# Changing an antibody against a Curtobacterium helix-turn-helix protein

Our target was a helix-turn-helix domain-containing protein from Curtobacterium: MTVDAPMKTELPSPRLRRLLTLAETADALRKNESQLRWMIQQKTAPPHAKVGGRIYFDADLLAAWLDEQFEASA

We began with this antibody Fv, numbered sequentially along each chain: VH: EVQLVESGGGLVQPGGSLRLSCAASGFTIILGPMHWVRQAPGKGLEWVASIDAYDGETYYADSVKGRFTISADTSKNTAYLQMNSLRAEDTAVYYCARIKNSPFDIDNTSLAYWGQGTLVTVSS VL: DIQMTQSPSSLSASVGDRVTITCRASQDIGNLLAWYQQKPGKAPKLLIYSASSLASGVPSRFSGSRSGTDFTLTISSLQPEDFATYYCQQFDINTGKRTFGQGTKVEIK

Predicted starting complex, target first:
Amino acid sequence: MTVDAPMKTELPSPRLRRLLTLAETADALRKNESQLRWMIQQKTAPPHAKVGGRIYFDADLLAAWLDEQFEASA
Amino acid sequence: EVQLVESGGGLVQPGGSLRLSCAASGFTIILGPMHWVRQAPGKGLEWVASIDAYDGETYYADSVKGRFTISADTSKNTAYLQMNSLRAEDTAVYYCARIKNSPFDIDNTSLAYWGQGTLVTVSS
Amino acid sequence: DIQMTQSPSSLSASVGDRVTITCRASQDIGNLLAWYQQKPGKAPKLLIYSASSLASGVPSRFSGSRSGTDFTLTISSLQPEDFATYYCQQFDINTGKRTFGQGTKVEIK
Repeated sequence: MTVDAPMKTELPSPRLRRLLTLAETADALRKNESQLRWMIQQKTAPPHAKVGGRIYFDADLLAAWLDEQFEASA
Repeated sequence: EVQLVESGGGLVQPGGSLRLSCAASGFTIILGPMHWVRQAPGKGLEWVASIDAYDGETYYADSVKGRFTISADTSKNTAYLQMNSLRAEDTAVYYCARIKNSPFDIDNTSLAYWGQGTLVTVSS
Repeated sequence: DIQMTQSPSSLSASVGDRVTITCRASQDIGNLLAWYQQKPGKAPKLLIYSASSLASGVPSRFSGSRSGTDFTLTISSLQPEDFATYYCQQFDINTGKRTFGQGTKVEIK
């Protein structure tokens, strides 16, 4: 069952999203592309989408994903 | 502080319906998959369903396929389990759970975060 | 689907004993196996992930190992707070499904 939740339907967003390629994302995570593809297969990778046949990551969501790894214990 | 809070459990007759909620705080459900796991009284754990809220991909155990629907509302940071055509064997405590995202442990698919559970009783 | 066979179903042991619990997968699952502890009335708690990695905050007396499709949880010196039921759990990357073992109840003598 697919859920299509509207995240920003009330915000006109004329600016382009900052997209990262698979290679750029792997480098940002200090991984190689094979490791990132493995994470995609295991459903453990950051949010991503296939656009025009290629895999892309939203840079802001990647940053949020990384922030969760480094949150202080409190 | 990471928290998962289930709600919506209760007593329902066979053939009835019930919707469970899992409200998340301390992390954002669009960033990783959400899971439901159940435990019948005195029995073991059984995975029920999973959803990746970012792309809407869903997975179901064969025992619930066609009767249960997992969904998510990212604006409320909440996952749901719609349970239809309920049977006595669906009686269980229902937990929601989540993996810990990690670029450091690329083989980590385990359920690190769990809620307290909500009881569903299906009885005439 | 992948079947997980967990043994024993229950055991009794004394404080200080070495306790071993096993799970066998019906096919190769690599290291995609976790161990959980569950005390009565509580949610499960992750102990071991990726077959042998200790989760944060888990005492070092817990360890996990793999030999082929056989997986072992070991408690090197059983403590009174280790009275609980233990479950293994595998993730099938081909189907997206998860399967738990039947559980092992550990009782302190």

Every structure here, and every gain or loss, was computed rather than measured.

## Step 1: heavy Thr28 to Gly, heavy Ile30 to Glu

Heavy Thr28 grazed the target's Glu68, and heavy Ile30 its Pro47. Effect on the predicted hold: much looser than the starting design, our running best. No reliable pose emerged, and such faint contacts hardly explained the loss.

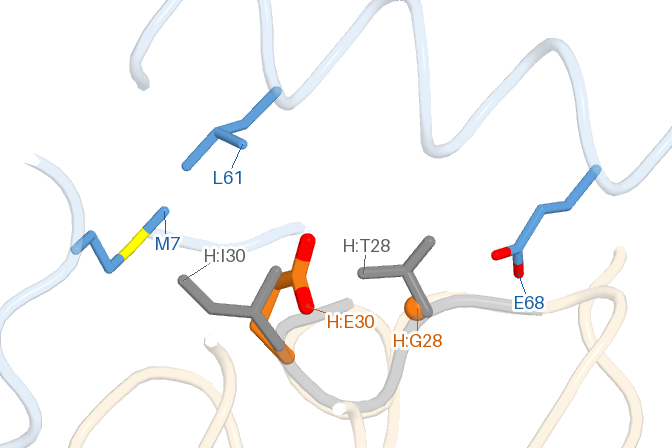
Heavy Thr28 to Gly and Ile30 to Glu overlaid on the earlier pose, with old side chains gray, new ones orange, and target Met7, Leu61 and Glu68 blue. The close-ups each come from a single predicted structure, whose polar contacts are dashed; only those that persist from model to model count as bonds in the text.

## Step 2: heavy Gly26 to Phe, heavy Asn108 to Arg

Heavy Gly26 had no lasting contact, while heavy Asn108 brushed the target's Thr44. Two larger side chains — predicted call: worse. The pose was uncertain, leaving crowding as only a guess.

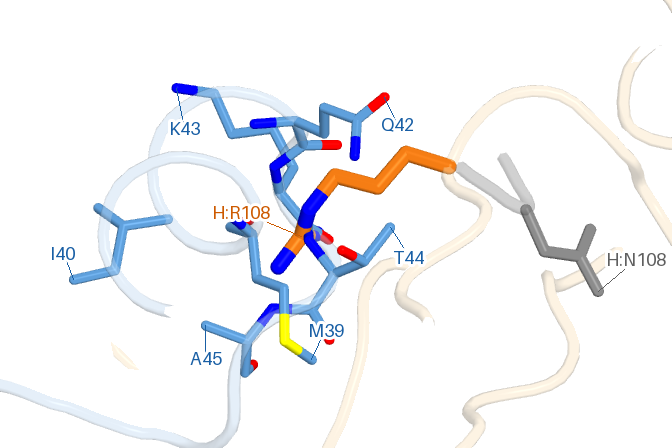
Heavy Asn108 to Arg overlaid on the earlier pose, near target Gln42, Lys43 and Thr44.

## Step 3: heavy Gly56 to Gln, heavy Ile99 to Phe

Heavy Gly56 touched nothing on the target consistently; heavy Ile99 rested against its Thr44. With both changes, recognition was expected to deteriorate. We got no dependable pose, though a ring may have been too bulky beside that threonine.

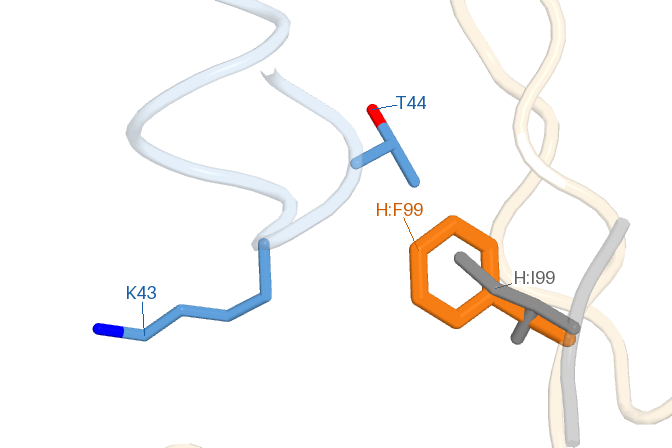
Heavy Ile99 to Phe, with target Lys43 and Thr44.

## Step 4: heavy Arg98 to Lys, light Leu32 to Val

Heavy Arg98 formed a salt bridge with the target's Glu68, and light Leu32 skimmed its Gln42. Effect on the modelled hold: looser. The pose was unresolved. Lysine keeps the charge, but perhaps lacked arginine's reach and forked hydrogen-bonding tip.

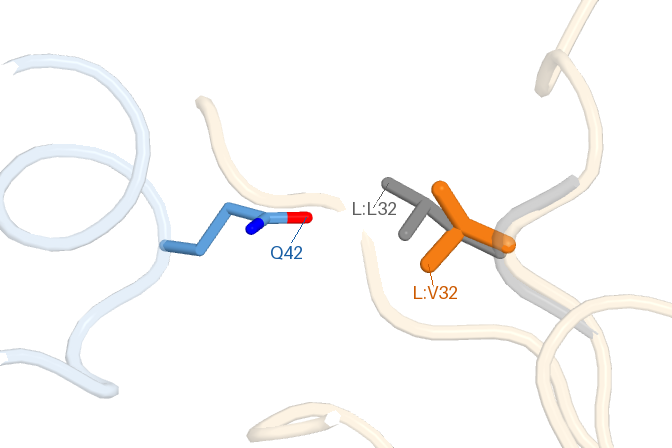
Light Leu32 to Val overlaid on the earlier pose, beside target Gln42.

## Step 5: heavy Pro33 to Tyr, heavy Tyr54 to Gln

Heavy Pro33 just reached the target's Lys43, while heavy Tyr54 lay against its Pro47, His48 and Leu61. This pair — predicted call: far worse. No convincing pose formed. Losing the ring from that patch could have hurt, as could replacing a loop-stiffening proline.

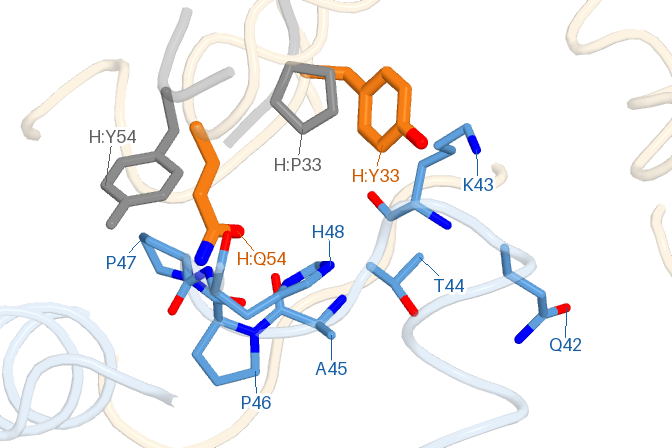
Heavy Pro33 to Tyr and Tyr54 to Gln overlaid on the earlier pose, near target Lys43, Pro47 and His48.

## Step 6: heavy Asn101 to Thr, light Leu32 to Ala

Heavy Asn101 leaned on the target's Trp65, its backbone hydrogen-bonding to target Gln69. Light Leu32 grazed target Gln42. Recognition was predicted to deteriorate sharply. There was no trustworthy pose, but both replacements had less reach and may have left gaps.

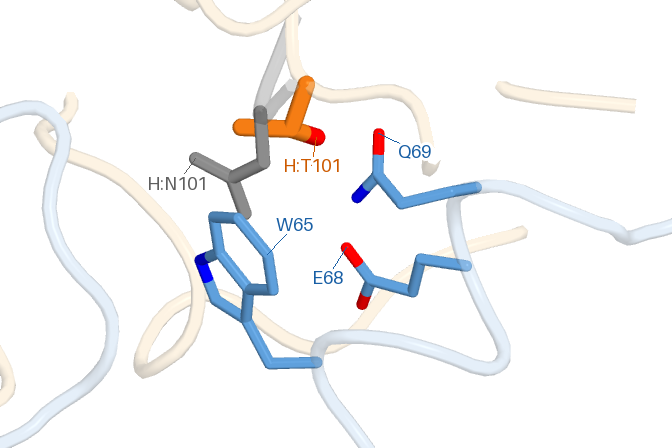
Heavy Asn101 to Thr overlaid on the earlier pose, near target Trp65, Glu68 and Gln69.

## Step 7: heavy Thr28 to Arg, heavy Asp107 to Gly

In the running best, still the starting design, heavy Thr28 brushed the target's Glu68 and heavy Asp107 hydrogen-bonded to its Trp38. Effect on the predicted hold: tighter. We carried both changes forward.

Heavy Arg28 only skimmed target Leu61, Ala64 and Glu68. Heavy Gly107 took over from heavy Ile106 in making a backbone hydrogen bond to target Gln42, and heavy Ile30 replaced heavy Tyr54 against target Leu61. Glycine may have let the loop settle without burying a charge, though the contacts gave no clear explanation.

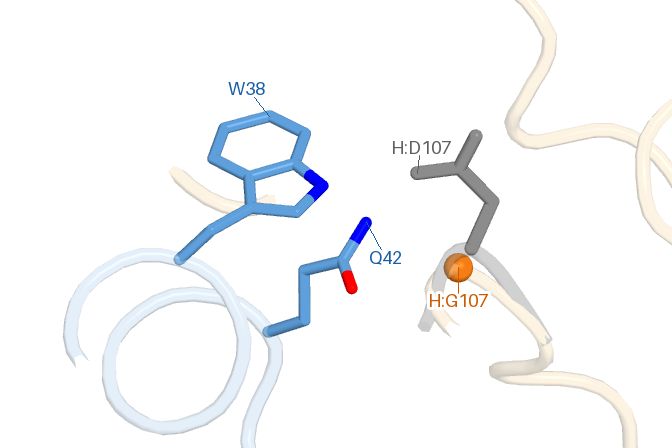
Heavy Asp107 to Gly, with target Trp38 and Gln42.

## Step 8: heavy Arg98 to Tyr, heavy Pro103 to Leu

Heavy Arg98 paired with the target's Glu68. Heavy Pro103 sat against target Trp65, with a backbone hydrogen bond to target Lys31. These changes — computed call: worse. The pose was unreliable. Tyrosine could not supply the salt bridge, which may have masked whatever leucine offered.

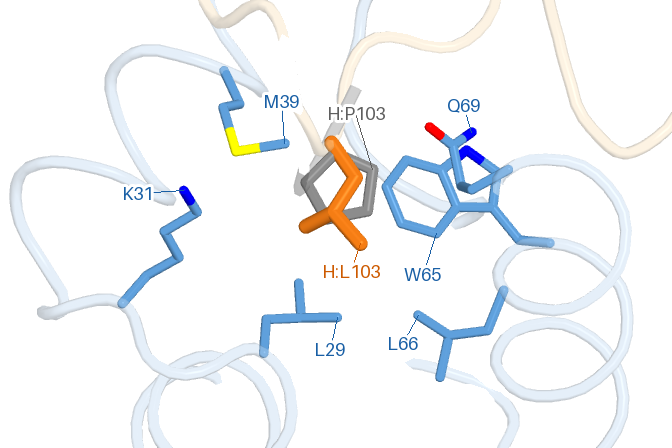
Heavy Pro103 to Leu, with target Leu29, Lys31, Met39 and Trp65.

## Step 9: heavy Asp52 to Gln, heavy Pro103 to Phe

Heavy Asp52 lightly touched the target's Lys43, and heavy Pro103 still met its Trp65 and Lys31. Recognition was expected to improve, making this the running best.

Heavy Phe103 kept the backbone bond and nestled among target Leu29, Lys31, Trp65, Leu66, Gln69 and Phe70. Heavy Gln52 stayed peripheral, and heavy Gly107 lost its bond to target Gln42. The likeliest reason for the gain was that phenylalanine filled a largely hydrophobic pocket that proline had left mostly empty.

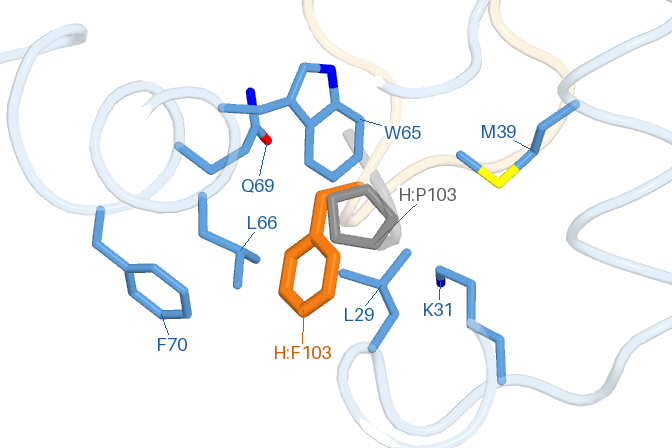
Heavy Pro103 to Phe, among target Leu29, Trp65, Leu66 and Phe70.

## Step 10: heavy Leu31 to Arg, light Phe91 to Ile

Heavy Leu31 was tucked against the target's Pro47, Ala64 and Trp65; light Phe91 covered its Gln42 and Lys43. Effect on the modelled hold: much looser. No credible pose appeared. A long, charged side chain probably suited that nonpolar patch poorly, and the missing ring may have added to the cost.

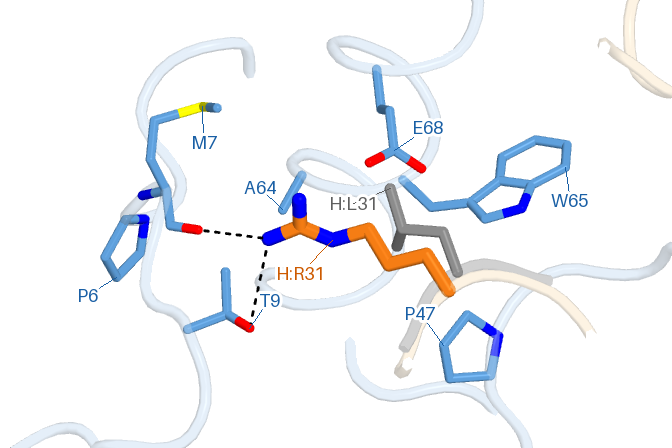
Heavy Leu31 to Arg, with target Pro47, Ala64, Trp65 and Glu68.

## Step 11: heavy Leu31 to His, heavy Arg98 to Glu

Again heavy Leu31 occupied the target's Pro47, Ala64 and Trp65 patch, with heavy Arg98 bridging to its Glu68. This combination — predicted call: worse.

Heavy His31 kept those neighbors and added hydrogen bonds to target Glu68 and Trp65. Heavy Glu98, however, made no stable contact. Swapping a salt bridge for like charges plausibly outweighed the new bonds.

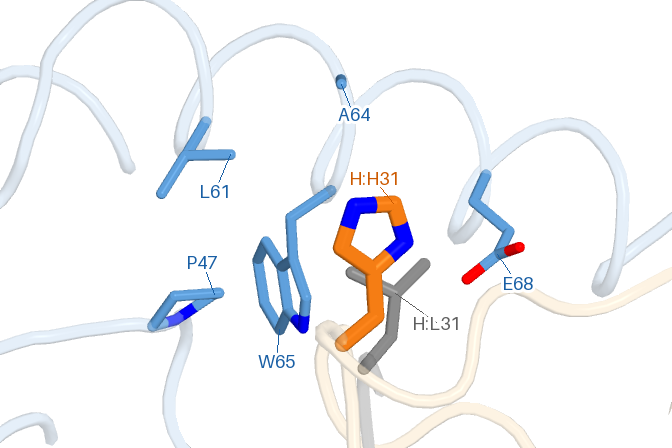
Heavy Leu31 to His, with target Pro47, Ala64, Trp65 and Glu68.

## Step 12: heavy Asn101 to Tyr, heavy Phe103 to His

Heavy Asn101 touched and hydrogen-bonded to the target's Trp65 and Gln69, while heavy Phe103 filled the pocket. Recognition was predicted to deteriorate.

Heavy Tyr101 kept the packing without the bonds. Heavy His103 stayed in the pocket and bonded to target Gln69, but burying a polar ring among greasy neighbors may have cost more than that bond repaid.

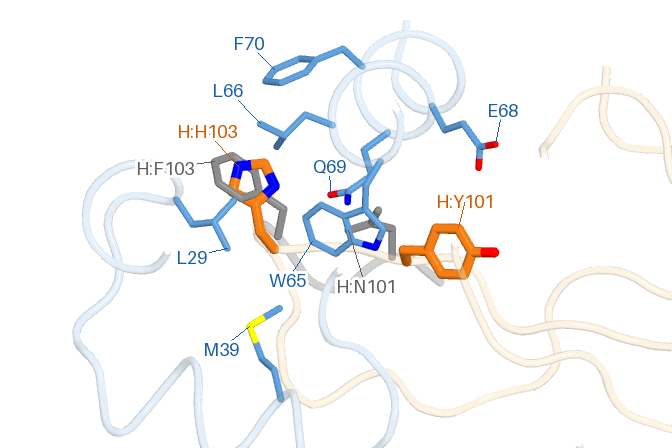
Heavy Asn101 to Tyr and Phe103 to His, with target Leu29, Trp65, Gln69 and Phe70.

## Step 13: heavy Phe27 to Val, heavy Phe103 to Ile

Heavy Phe27 by now only grazed the target's Glu68; heavy Phe103 reached from its Leu29 across to its Phe70. Effect on the computed hold: tighter. This became the running best.

Heavy Val27 settled against target Glu68. Heavy Ile103 gave up target Leu66 and Phe70, kept Leu29, Lys31 and Trp65, and gained Met39 and a backbone bond to Gln69. The pocket apparently welcomed hydrophobic bulk without needing a ring, though either change could have driven the gain.

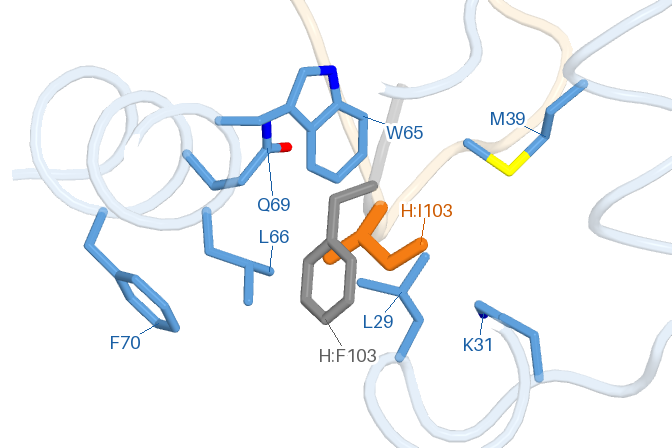
Heavy Phe103 to Ile, with target Leu29, Lys31, Met39 and Trp65.

## Step 14: heavy Val27 to Tyr, heavy Leu31 to Ser

Heavy Val27 rested on the target's Glu68, and heavy Leu31 on its Pro47, Ala64 and Trp65. This pair — modelled call: far worse.

Heavy Tyr27 still met target Glu68. Heavy Ser31 hydrogen-bonded to that glutamate but abandoned all three of leucine's partners. Further off, heavy Tyr59 let go of target Lys43, and heavy Phe104 of target Phe70. Emptying the nonpolar patch probably unsettled the wider interface.

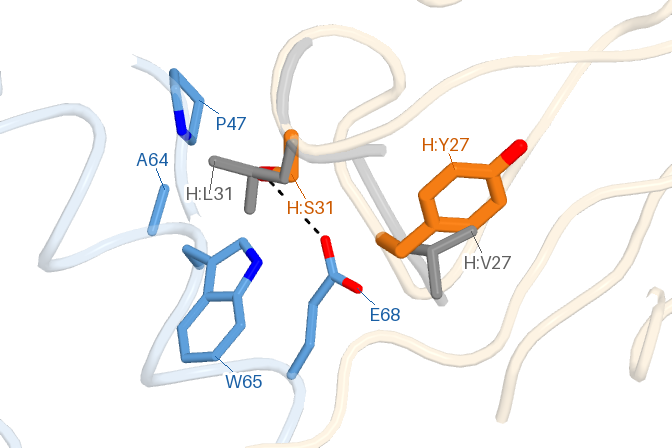
Heavy Val27 to Tyr and Leu31 to Ser near target Pro47, Trp65 and Glu68, with the old binder overlaid on the new pose.

## Step 15: heavy Tyr54 to Glu, light Phe91 to Asn

Heavy Tyr54 lay against the target's Pro47 and His48, hydrogen-bonding to the histidine. Light Phe91 covered target Gln42 and Lys43. Recognition was expected to deteriorate.

Heavy Glu54 kept only target Pro47, light Asn91 scarcely reached target Gln42, and heavy Thr109 lost that glutamine too. Smaller polar groups seemed unable to replace two broad rings.

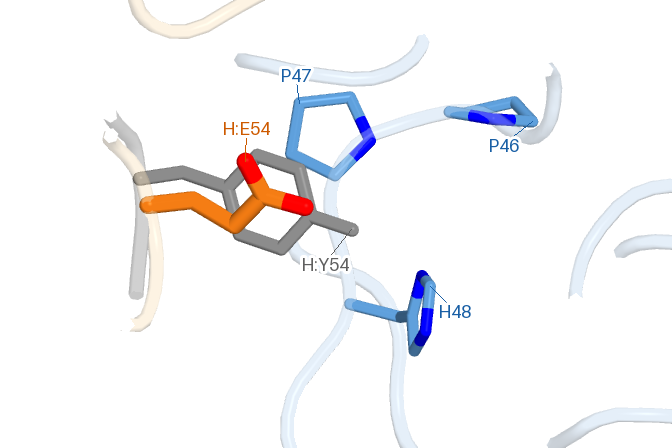
Heavy Tyr54 to Glu, with target Pro46, Pro47 and His48.

## Step 16: heavy Arg28 to Asn, heavy Tyr54 to Leu

Heavy Arg28 skimmed the target's Leu61, Ala64 and Glu68, while heavy Tyr54 held its Pro47 and His48. Effect on the predicted hold: much looser.

The antibody adopted a different pose, with heavy Leu54 against target Leu19, Val51 and Tyr56, and heavy Asn28 making no lasting contact. Hydrophobicity alone, without tyrosine's ring and hydroxyl, may have been too little to preserve the original arrangement.

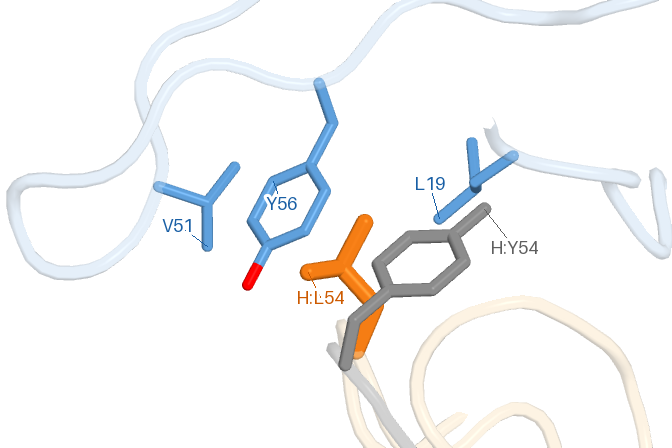
Heavy Tyr54 to Leu near target Leu19, Val51 and Tyr56, with the old binder overlaid on the new pose.

## Step 17: heavy Val27 to Pro, heavy Leu31 to Trp

Heavy Val27 touched the target's Glu68, and heavy Leu31 its Pro47, Ala64 and Trp65. These changes — predicted call: far worse. No firm pose emerged. Tryptophan may have overfilled the patch, or proline may have distorted the loop.

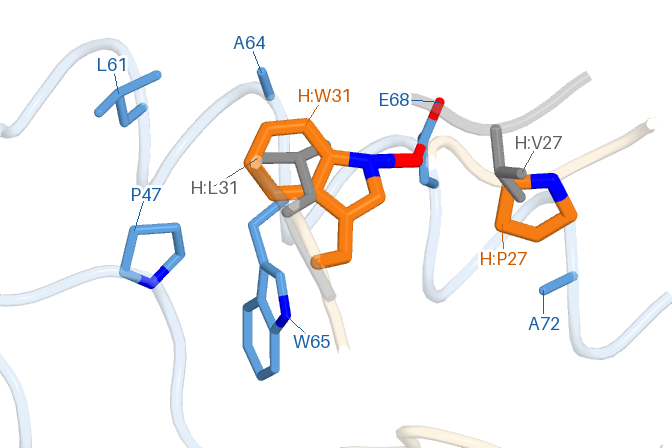
Heavy Val27 to Pro and Leu31 to Trp, with target Pro47, Ala64, Trp65 and Glu68.

## Step 18: heavy Asn101 to Leu, light Leu32 to Tyr

Heavy Asn101 pressed against the target's Trp65 and Glu68 and hydrogen-bonded to both, plus target Gln69 through its backbone. Light Leu32 brushed target Gln42. Recognition was predicted to improve, and we kept both changes.

Heavy Leu101 lost those bonds but lay against all three residues. Light Tyr32 leaned on target Gln42 and hydrogen-bonded to it and to Trp38. Heavy Ile106 regained its backbone bond to target Gln42, while heavy Ser102 lost one to target Gln69. Leucine probably complemented the tryptophan, and tyrosine reached partners that shorter side chains could not.

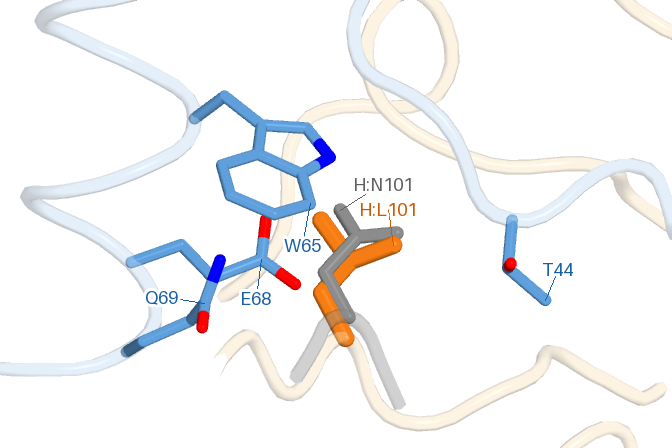
Heavy Asn101 to Leu, with target Trp65, Glu68 and Gln69.

## What this target wanted

That last design was the best overall, predicted to be far better than the start, with a confidently modelled interface: VH: EVQLVESGGGLVQPGGSLRLSCAASGVRIILGPMHWVRQAPGKGLEWVASIQAYDGETYYADSVKGRFTISADTSKNTAYLQMNSLRAEDTAVYYCARIKLSIFDIGNTSLAYWGQGTLVTVSS VL: DIQMTQSPSSLSASVGDRVTITCRASQDIGNYLAWYQQKPGKAPKLLIYSASSLASGVPSRFSGSRSGTDFTLTISSLQPEDFATYYCQQFDINTGKRTFGQGTKVEIK

It carried heavy Val27, Arg28, Gln52, Leu101, Ile103 and Gly107, plus light Tyr32.

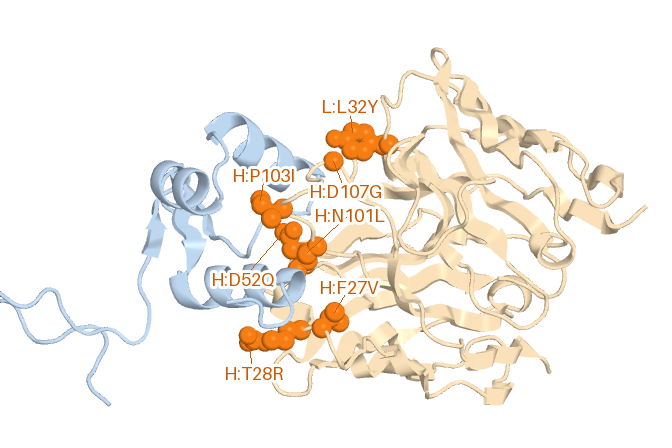
The final complex, with the target pale blue, the binder pale orange and changed side chains as orange spheres.

Because changes came in pairs, any lesson about one position remained an inference. The predictions favored well-fitted hydrophobic side chains around the target's Trp65: leucine at heavy 31 and 101, and isoleucine, or else phenylalanine, at heavy 103. Heavy Phe104 covered target Phe70, and heavy Ile106 met target Trp38 and Met39.

Around that core, they favored arginine at heavy 98 for target Glu68, tyrosine at heavy 54 for target Pro47 and His48, and rings at light 32 and 91 beside target Gln42. Heavy Glu57 and Tyr59, both unchanged, held target Lys43.

The predictions argued against polar or oversized residues at heavy 31, a polar ring at heavy 103, and giving up heavy Arg98, heavy Tyr54 or light Phe91. Above all, they discouraged trading snug nonpolar packing for an extra hydrogen bond.